Designing a Minibinder Against a VRR-NUC Domain-Containing Protein

The target is a VRR-NUC domain-containing protein.

Target sequence: MKPEELLQKRVSNLMLDDYPTIPFRVDLIDNLNNSAMGKKVKELHGKWNRGYPDFMICCCRGEFGGLYLELKATEKVPNTEHTRTQAQYHAVLRNNGYKVMFVCGYKEAKKAIKKYMKLKKN

Starting binder sequence: MRSKEELLRELKELLKEYEEANKKLGSEQAGFYKSMLEIMIEYPELFTKEELEKIKEEHKEKLPEPKYRRLREIFEKAIKVLKEMLQ

Folding the sequences together gives this model.
């Protein structure tokens, strides 16, 4: 299992264990990025398929309509064109009422999720 | 020469000023750039001075009207502070 897939699984398990009534979504289309089929699917559905965050927690808290996490299995956010493309997508999501963050590793992801879930319910 | 803490404090003030200046204008485009500024403050390592300059010029192109002058002034100041922080 690739390091980012393992991180995604750990974060999914955290949600299932600690927040069993809260829906979450894992974006699997990035797992197809290196295949001809995955590339063709992204072309068919336009610009909103590039840079979409890996993980979405589907509940409103505080002023936010949901929490998006960009999971990185690295120690820090990589300085790449791909990451900058993700950052631009994050700005769009933030502007549309979502909380959006890069998180590096499980400890950061857990901290971000617990902080978000403590925000006031709408 | 200003410390990192002083630069971050100024950036947070500029971000607040930008949001307040857009309150009366209600520009969706300015909302996007406010969010971009937040990200540039939180993840400065993702951006070079050249990219910060490019983003500043995009802002001017997307919000050229006279009513957005204050937004352009604030954004330009913020980019200047971000460039100083990258030195």

All structures and binding effects described here are computed predictions, not experimental measurements.

1. The binder mutation Glu38Ile scores below the starting design, which serves as the initial reference. Glu38, in the binder's second helix, forms a salt bridge with target Arg94. Isoleucine has no charge to pair with arginine, which may explain why the mutant cannot be placed reliably on the target.

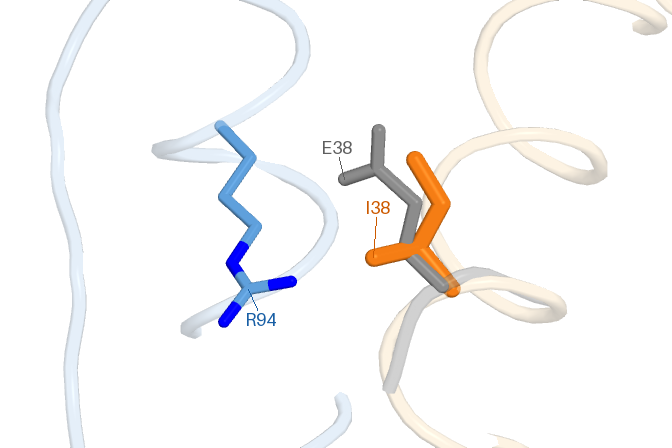
Glu38Ile is shown near target Arg94, with the old side chain gray, the new one orange and the target blue. Here and below, any dashes link polar atoms that lie close in one sampled model; the text follows the consensus of the predictions, so the two can differ.

2. Glu38Pro with Leu46Tyr is predicted to bind worse. Binder Leu46, in a loop, rests against target Val77, Thr83 and Phe102, and its backbone hydrogen-bonds to target Arg84. The mutant's binding arrangement is uncertain. Proline removes the acid and may distort the helix, while tyrosine may crowd the loop's site; either could be responsible.

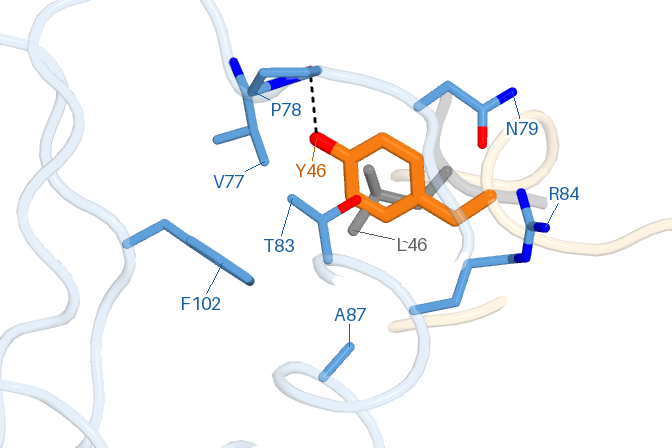
Leu46Tyr is shown among target residues including Val77, Thr83, Arg84 and Phe102.

3. Glu28Asp with Tyr43Gly underperforms in silico. In the reference, the backbone of binder Glu28 hydrogen-bonds to target Asn95, while the binder's loop residue Tyr43 lies against target Val77 and Phe102 and hydrogen-bonds to the latter's backbone. No dependable complex emerges. Losing the ring is a plausible cause, although the two mutations are not tested separately.

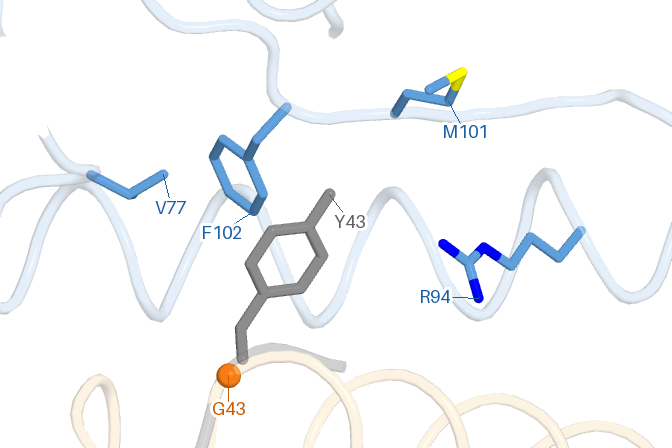
Tyr43Gly is shown with target Val77, Arg94, Met101 and Phe102.

4. Tyr43His scores about level with the reference and is not adopted. Histidine offers a smaller, polar ring that might replace some of tyrosine's packing on target Val77 and Phe102. The mutant's placement is too uncertain to confirm this.

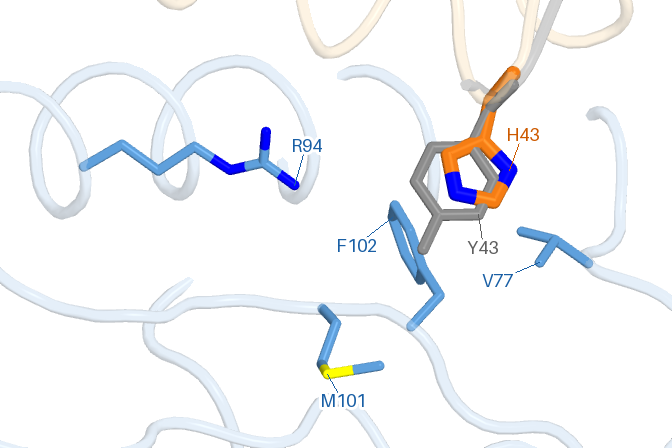
Tyr43His is shown with target Val77, Arg94, Met101 and Phe102.

5. Phe32Tyr is predicted to bind better and becomes the reference. Both rings, projecting from the binder's second helix, cover target Ala91 and Val92, and binder Ser35 now also touches target Arg94. The added hydroxyl has no evident hydrogen-bond partner on the target, so the gain may reflect a small adjustment in how the helices meet.

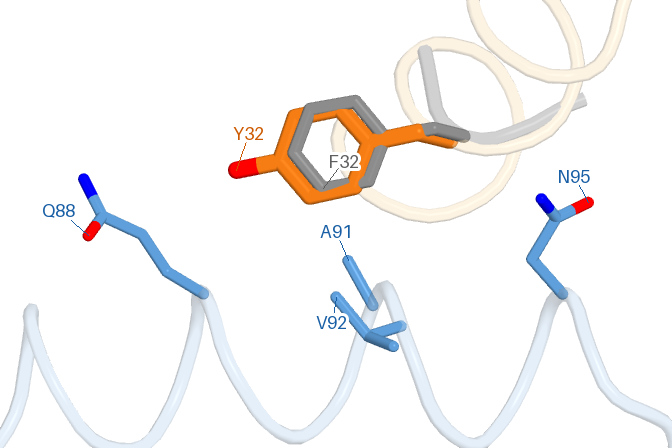
Phe32Tyr is shown beside target Gln88, Ala91, Val92 and Asn95.

6. Glu42Thr with Leu46Glu scores far below the reference. Binder Glu42, in the second helix, supplies another salt bridge to target Arg94, which threonine cannot form. Glutamate at position 46 puts a charge where leucine meets the nonpolar target residues Val77 and Phe102. Both changes could be costly, and the mutant has no well-defined fit.

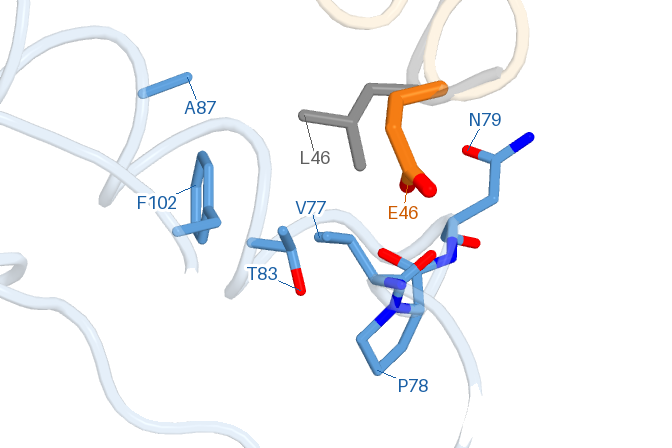
Leu46Glu is overlaid on the reference pose near target Val77, Thr83 and Phe102.

7. Leu46His with Glu51Asp is predicted to be harmful. Asp51, in the binder's third helix, preserves the packing and salt bridge with target Arg84. His46 keeps leucine's packing partners but loses the backbone hydrogen bond to that arginine. Binder Tyr43 also leaves target Val77, and the backbone of binder Glu45 releases target Asn79, suggesting that the whole loop sits less well.

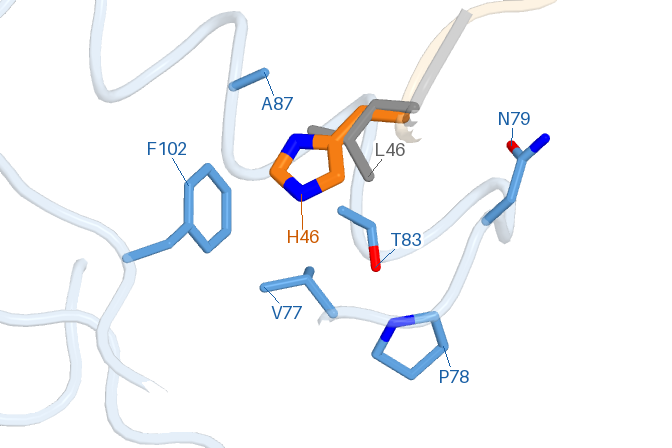
Leu46His is shown near target Val77, Asn79, Thr83 and Phe102.

8. Tyr43Phe with Glu45Lys is predicted to bind much worse. Phenylalanine lacks the hydroxyl that bonds to the backbone of target Phe102, and lysine reverses the charge of a loop residue whose backbone bonds to target Asn79. With no trustworthy structure for the mutant, the contribution of each remains unclear.

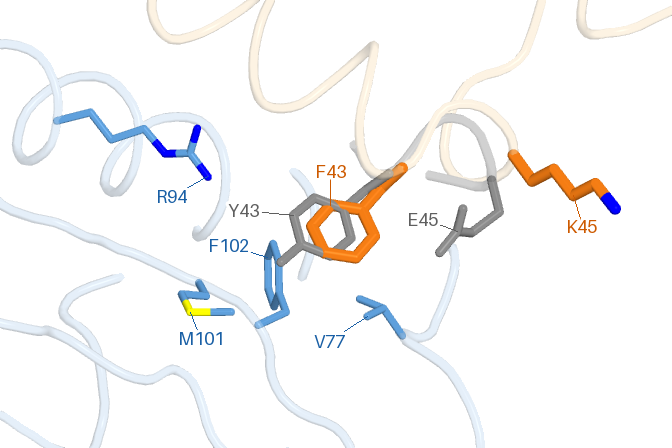
Tyr43Phe and Glu45Lys are overlaid on the reference pose with target Val77, Arg94, Met101 and Phe102.

9. Phe47Trp outperforms the reference in silico and is carried forward. Phe47, in the binder loop, makes no consistent target contact, whereas tryptophan reaches target Arg84 and Ala87. Its broad ring suits both an arginine side chain and a small methyl group. This added packing probably outweighs the lost contact between binder Ser35 and target Arg94.

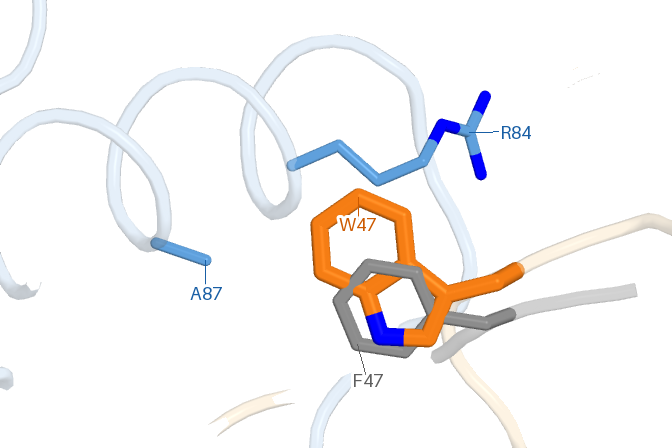
Phe47Trp is shown beside target Arg84 and Ala87.

10. Tyr32Met scores far below the reference. Methionine still touches target Val92 but no longer covers Ala91, and the backbone hydrogen bond from binder Glu28 to target Asn95 disappears. A flexible chain seems to support this end of the interface less well than a flat ring.

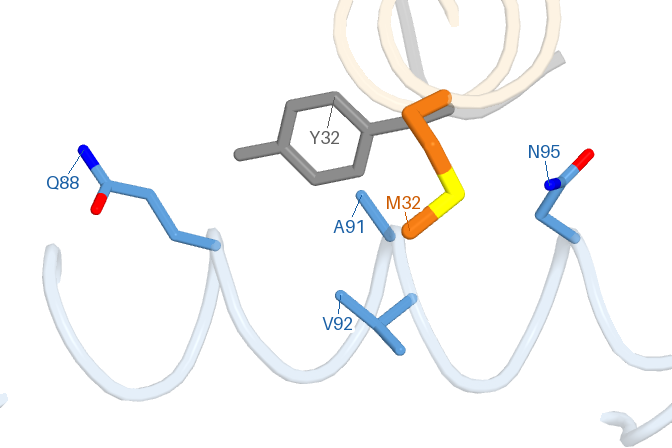
Tyr32Met is shown beside target Gln88, Ala91, Val92 and Asn95.

11. Ser35Ala with Leu46Ile is predicted to be helpful, and both mutations enter the reference. Binder Ala35 retains serine's contact with target Ala91 and adds one with Arg94. Binder Ile46 keeps leucine's packing on target Val77, Thr83 and Phe102 and its backbone bond to Arg84. Alanine favors helices and suits tight nonpolar spaces, while branched isoleucine may stiffen the loop, but neither can be credited alone.

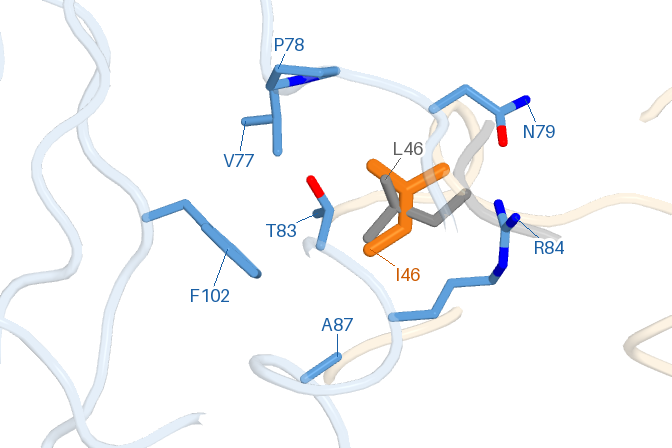
Leu46Ile is shown near target Val77, Thr83, Arg84 and Phe102.

12. Met36Val with Glu42Asp underperforms in silico. Met36, in the binder's second helix, lies against target Gln88 and Ala91; the shorter valine only grazes Ala91. Binder Asp42 maintains the salt bridge to target Arg94. Lost packing is therefore the more visible explanation, though shortening the acid may also matter.

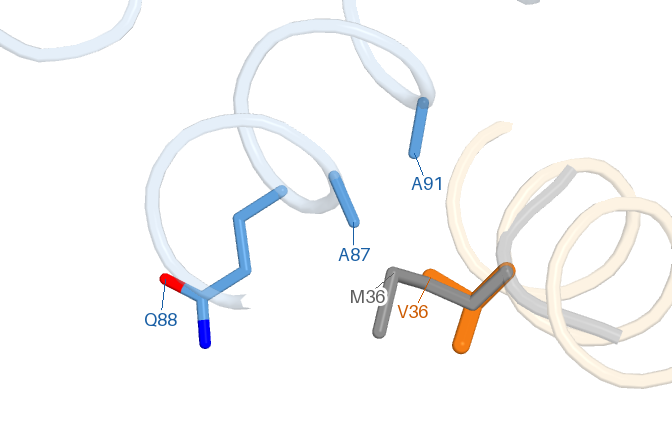
Met36Val is shown with target Ala87, Gln88 and Ala91.

13. Tyr32Arg with Glu45Val is predicted to be very harmful. Binder Arg32 contacts target Asn95 instead of Ala91 and Val92, while binder Val45 preserves the backbone hydrogen bond to target Asn79. The contacts point toward a poor match between arginine and that nonpolar patch, without excluding a cost from valine.

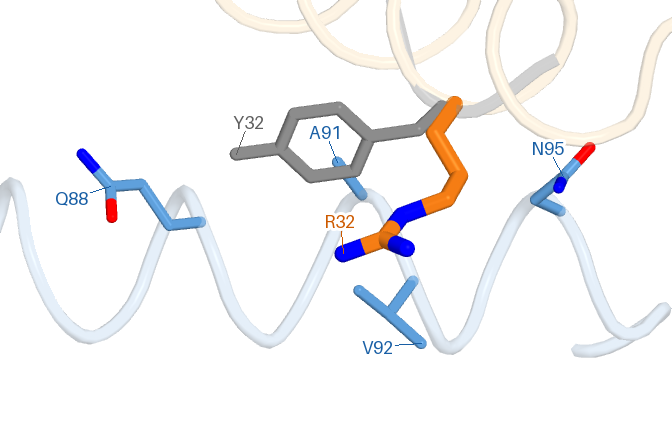
Tyr32Arg is shown beside target Gln88, Ala91, Val92 and Asn95.

14. Glu42Tyr is predicted to bind much worse. The salt bridge to target Arg94 disappears, the new ring finds no lasting partner, and binder Tyr43 loses contact with target Val77. This single mutation suggests that position 42 contributes through its negative charge, which bulk does not replace.

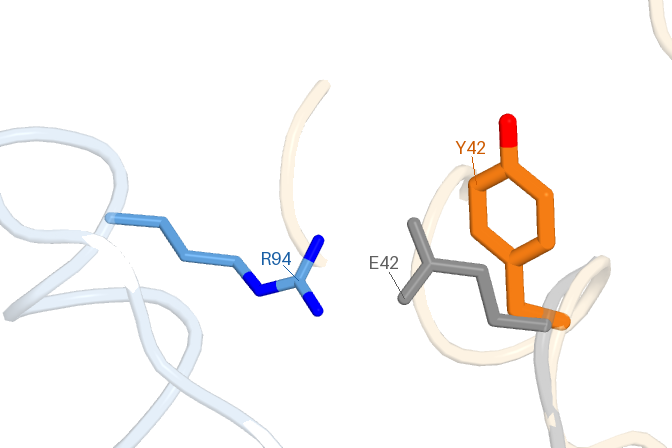
Glu42Tyr is shown with target Arg94.

15. Lys77Glu is predicted to be harmless but brings no clear gain, so the reference stands. Neither residue, in the binder's fourth helix, makes a persistent contact with the target, which probably explains why reversing the charge matters so little.

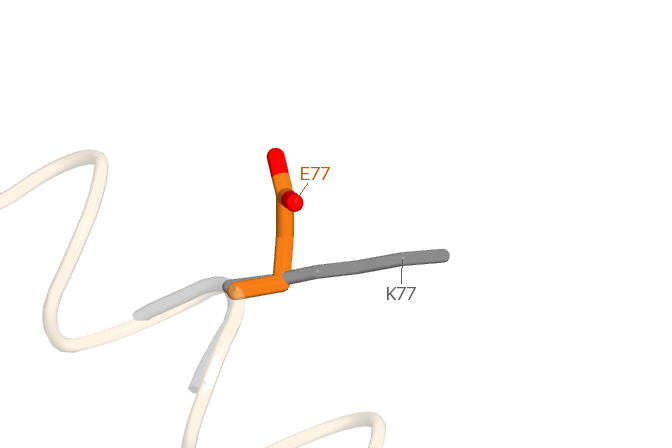
Lys77Glu is shown with no target residue close enough to draw.

16. Glu38Tyr scores far below the reference. Tyrosine cannot make the salt bridge to target Arg94, and the mutant's position on the target is unresolved. Together with the isoleucine result, this suggests that neither an aliphatic nor an aromatic group substitutes for the acid.

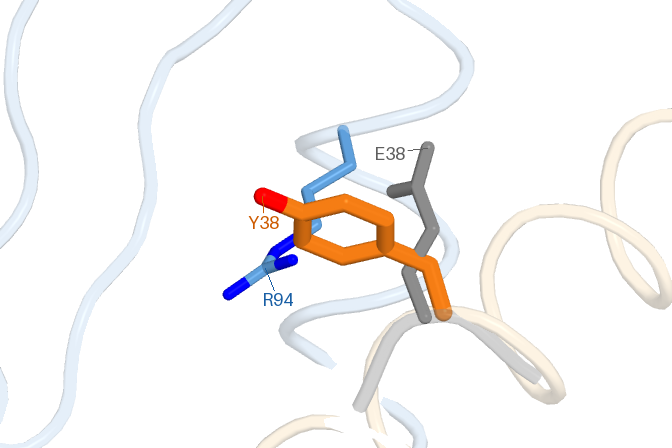
Glu38Tyr is shown with target Arg94.

17. Tyr32Ala with Trp47Phe underperforms by a wide margin in silico. Binder Ala32 loses target Val92 and only brushes Ala91 and Asn95. Binder Phe47 touches target Arg84 but not Ala87. Although binder Met36 gains a contact with Ala87, this apparently cannot compensate for shrinking both aromatic side chains.

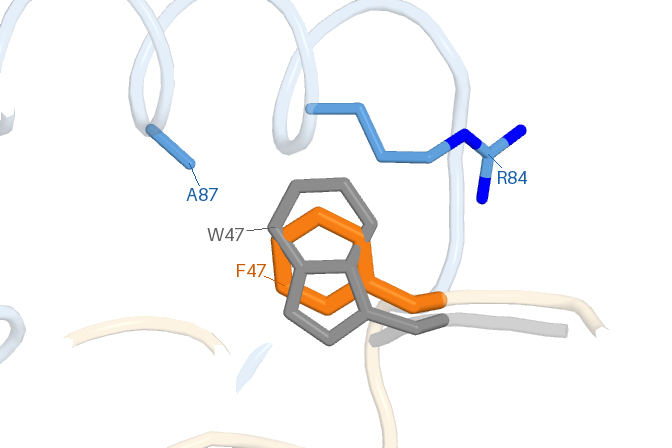
Trp47Phe is shown beside target Arg84 and Ala87.

18. Glu28Arg with Glu51Pro scores above the reference, and both mutations are kept. Arg28, in the binder's second helix, retains the backbone hydrogen bond to target Asn95 and exchanges glutamate's additional bond to Asn95 for one to target Asn96. In the outgoing reference, binder Glu51 rests on target Arg84 but lies near the like-charged target Glu81. Proline keeps the packing without the charge. The new hydrogen bond, reduced repulsion or both may account for the gain.

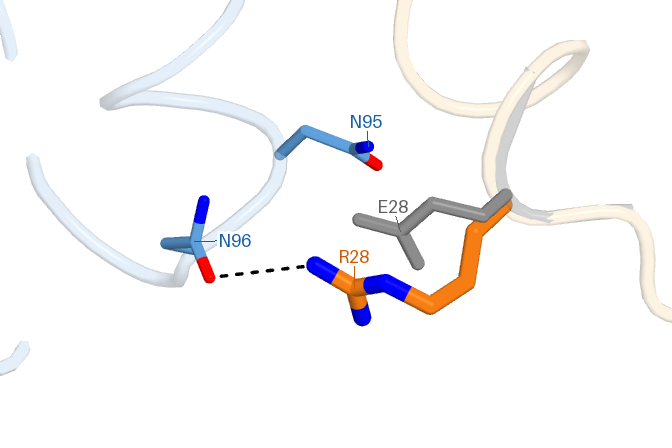
Glu28Arg is shown with target Asn95 and Asn96.

The best design overall carries Glu28Arg, Phe32Tyr, Ser35Ala, Leu46Ile, Phe47Trp and Glu51Pro. It is predicted to bind far better than the starting design, and its interface is modelled with confidence.

Final binder sequence: MRSKEELLRELKELLKEYEEANKKLGSRQAGYYKAMLEIMIEYPEIWTKEPLEKIKEEHKEKLPEPKYRRLREIFEKAIKVLKEMLQ

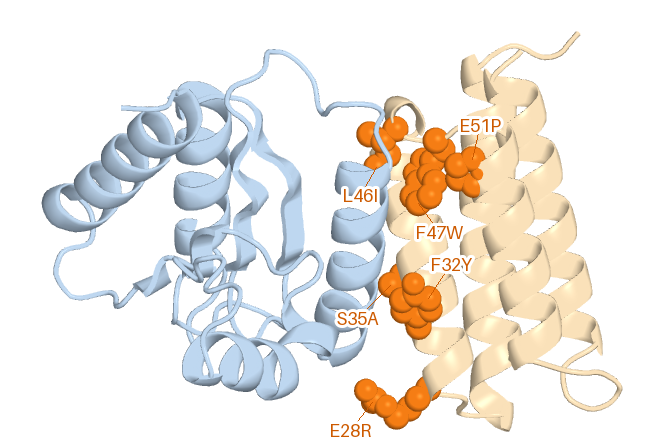
The final complex is shown with the target pale blue, the binder pale orange and the side chains that differ from the start as orange spheres.

The predictions favor a binder whose second helix fits closely against the target helix around Ala91. On the binder, that means an aromatic ring at position 32, preferably tyrosine, a small residue such as alanine at 35, and methionine's reach at 36. Binder Ile39, never varied, contacts target Ala87, His90, Ala91 and Arg94. Glutamates at binder positions 38 and 42 are favored as partners for target Arg94.

In the binder loop, the predictions favor Tyr43 and an aliphatic residue at 46 against target Val77 and Phe102, with Trp47 over target Arg84 and Ala87. Histidine at 43 scores similarly, though its fit is uncertain. Binder positions 28, 45 and 46 supply backbone hydrogen bonds, and Arg28 and Pro51 are favored as a pair.

The clearest changes to avoid are removing either acid that faces target Arg94 and replacing the ring at binder position 32. Double mutants also caution, less directly, against glycine at 43, shorter side chains at 36 or 47, and charged or aromatic residues at 46.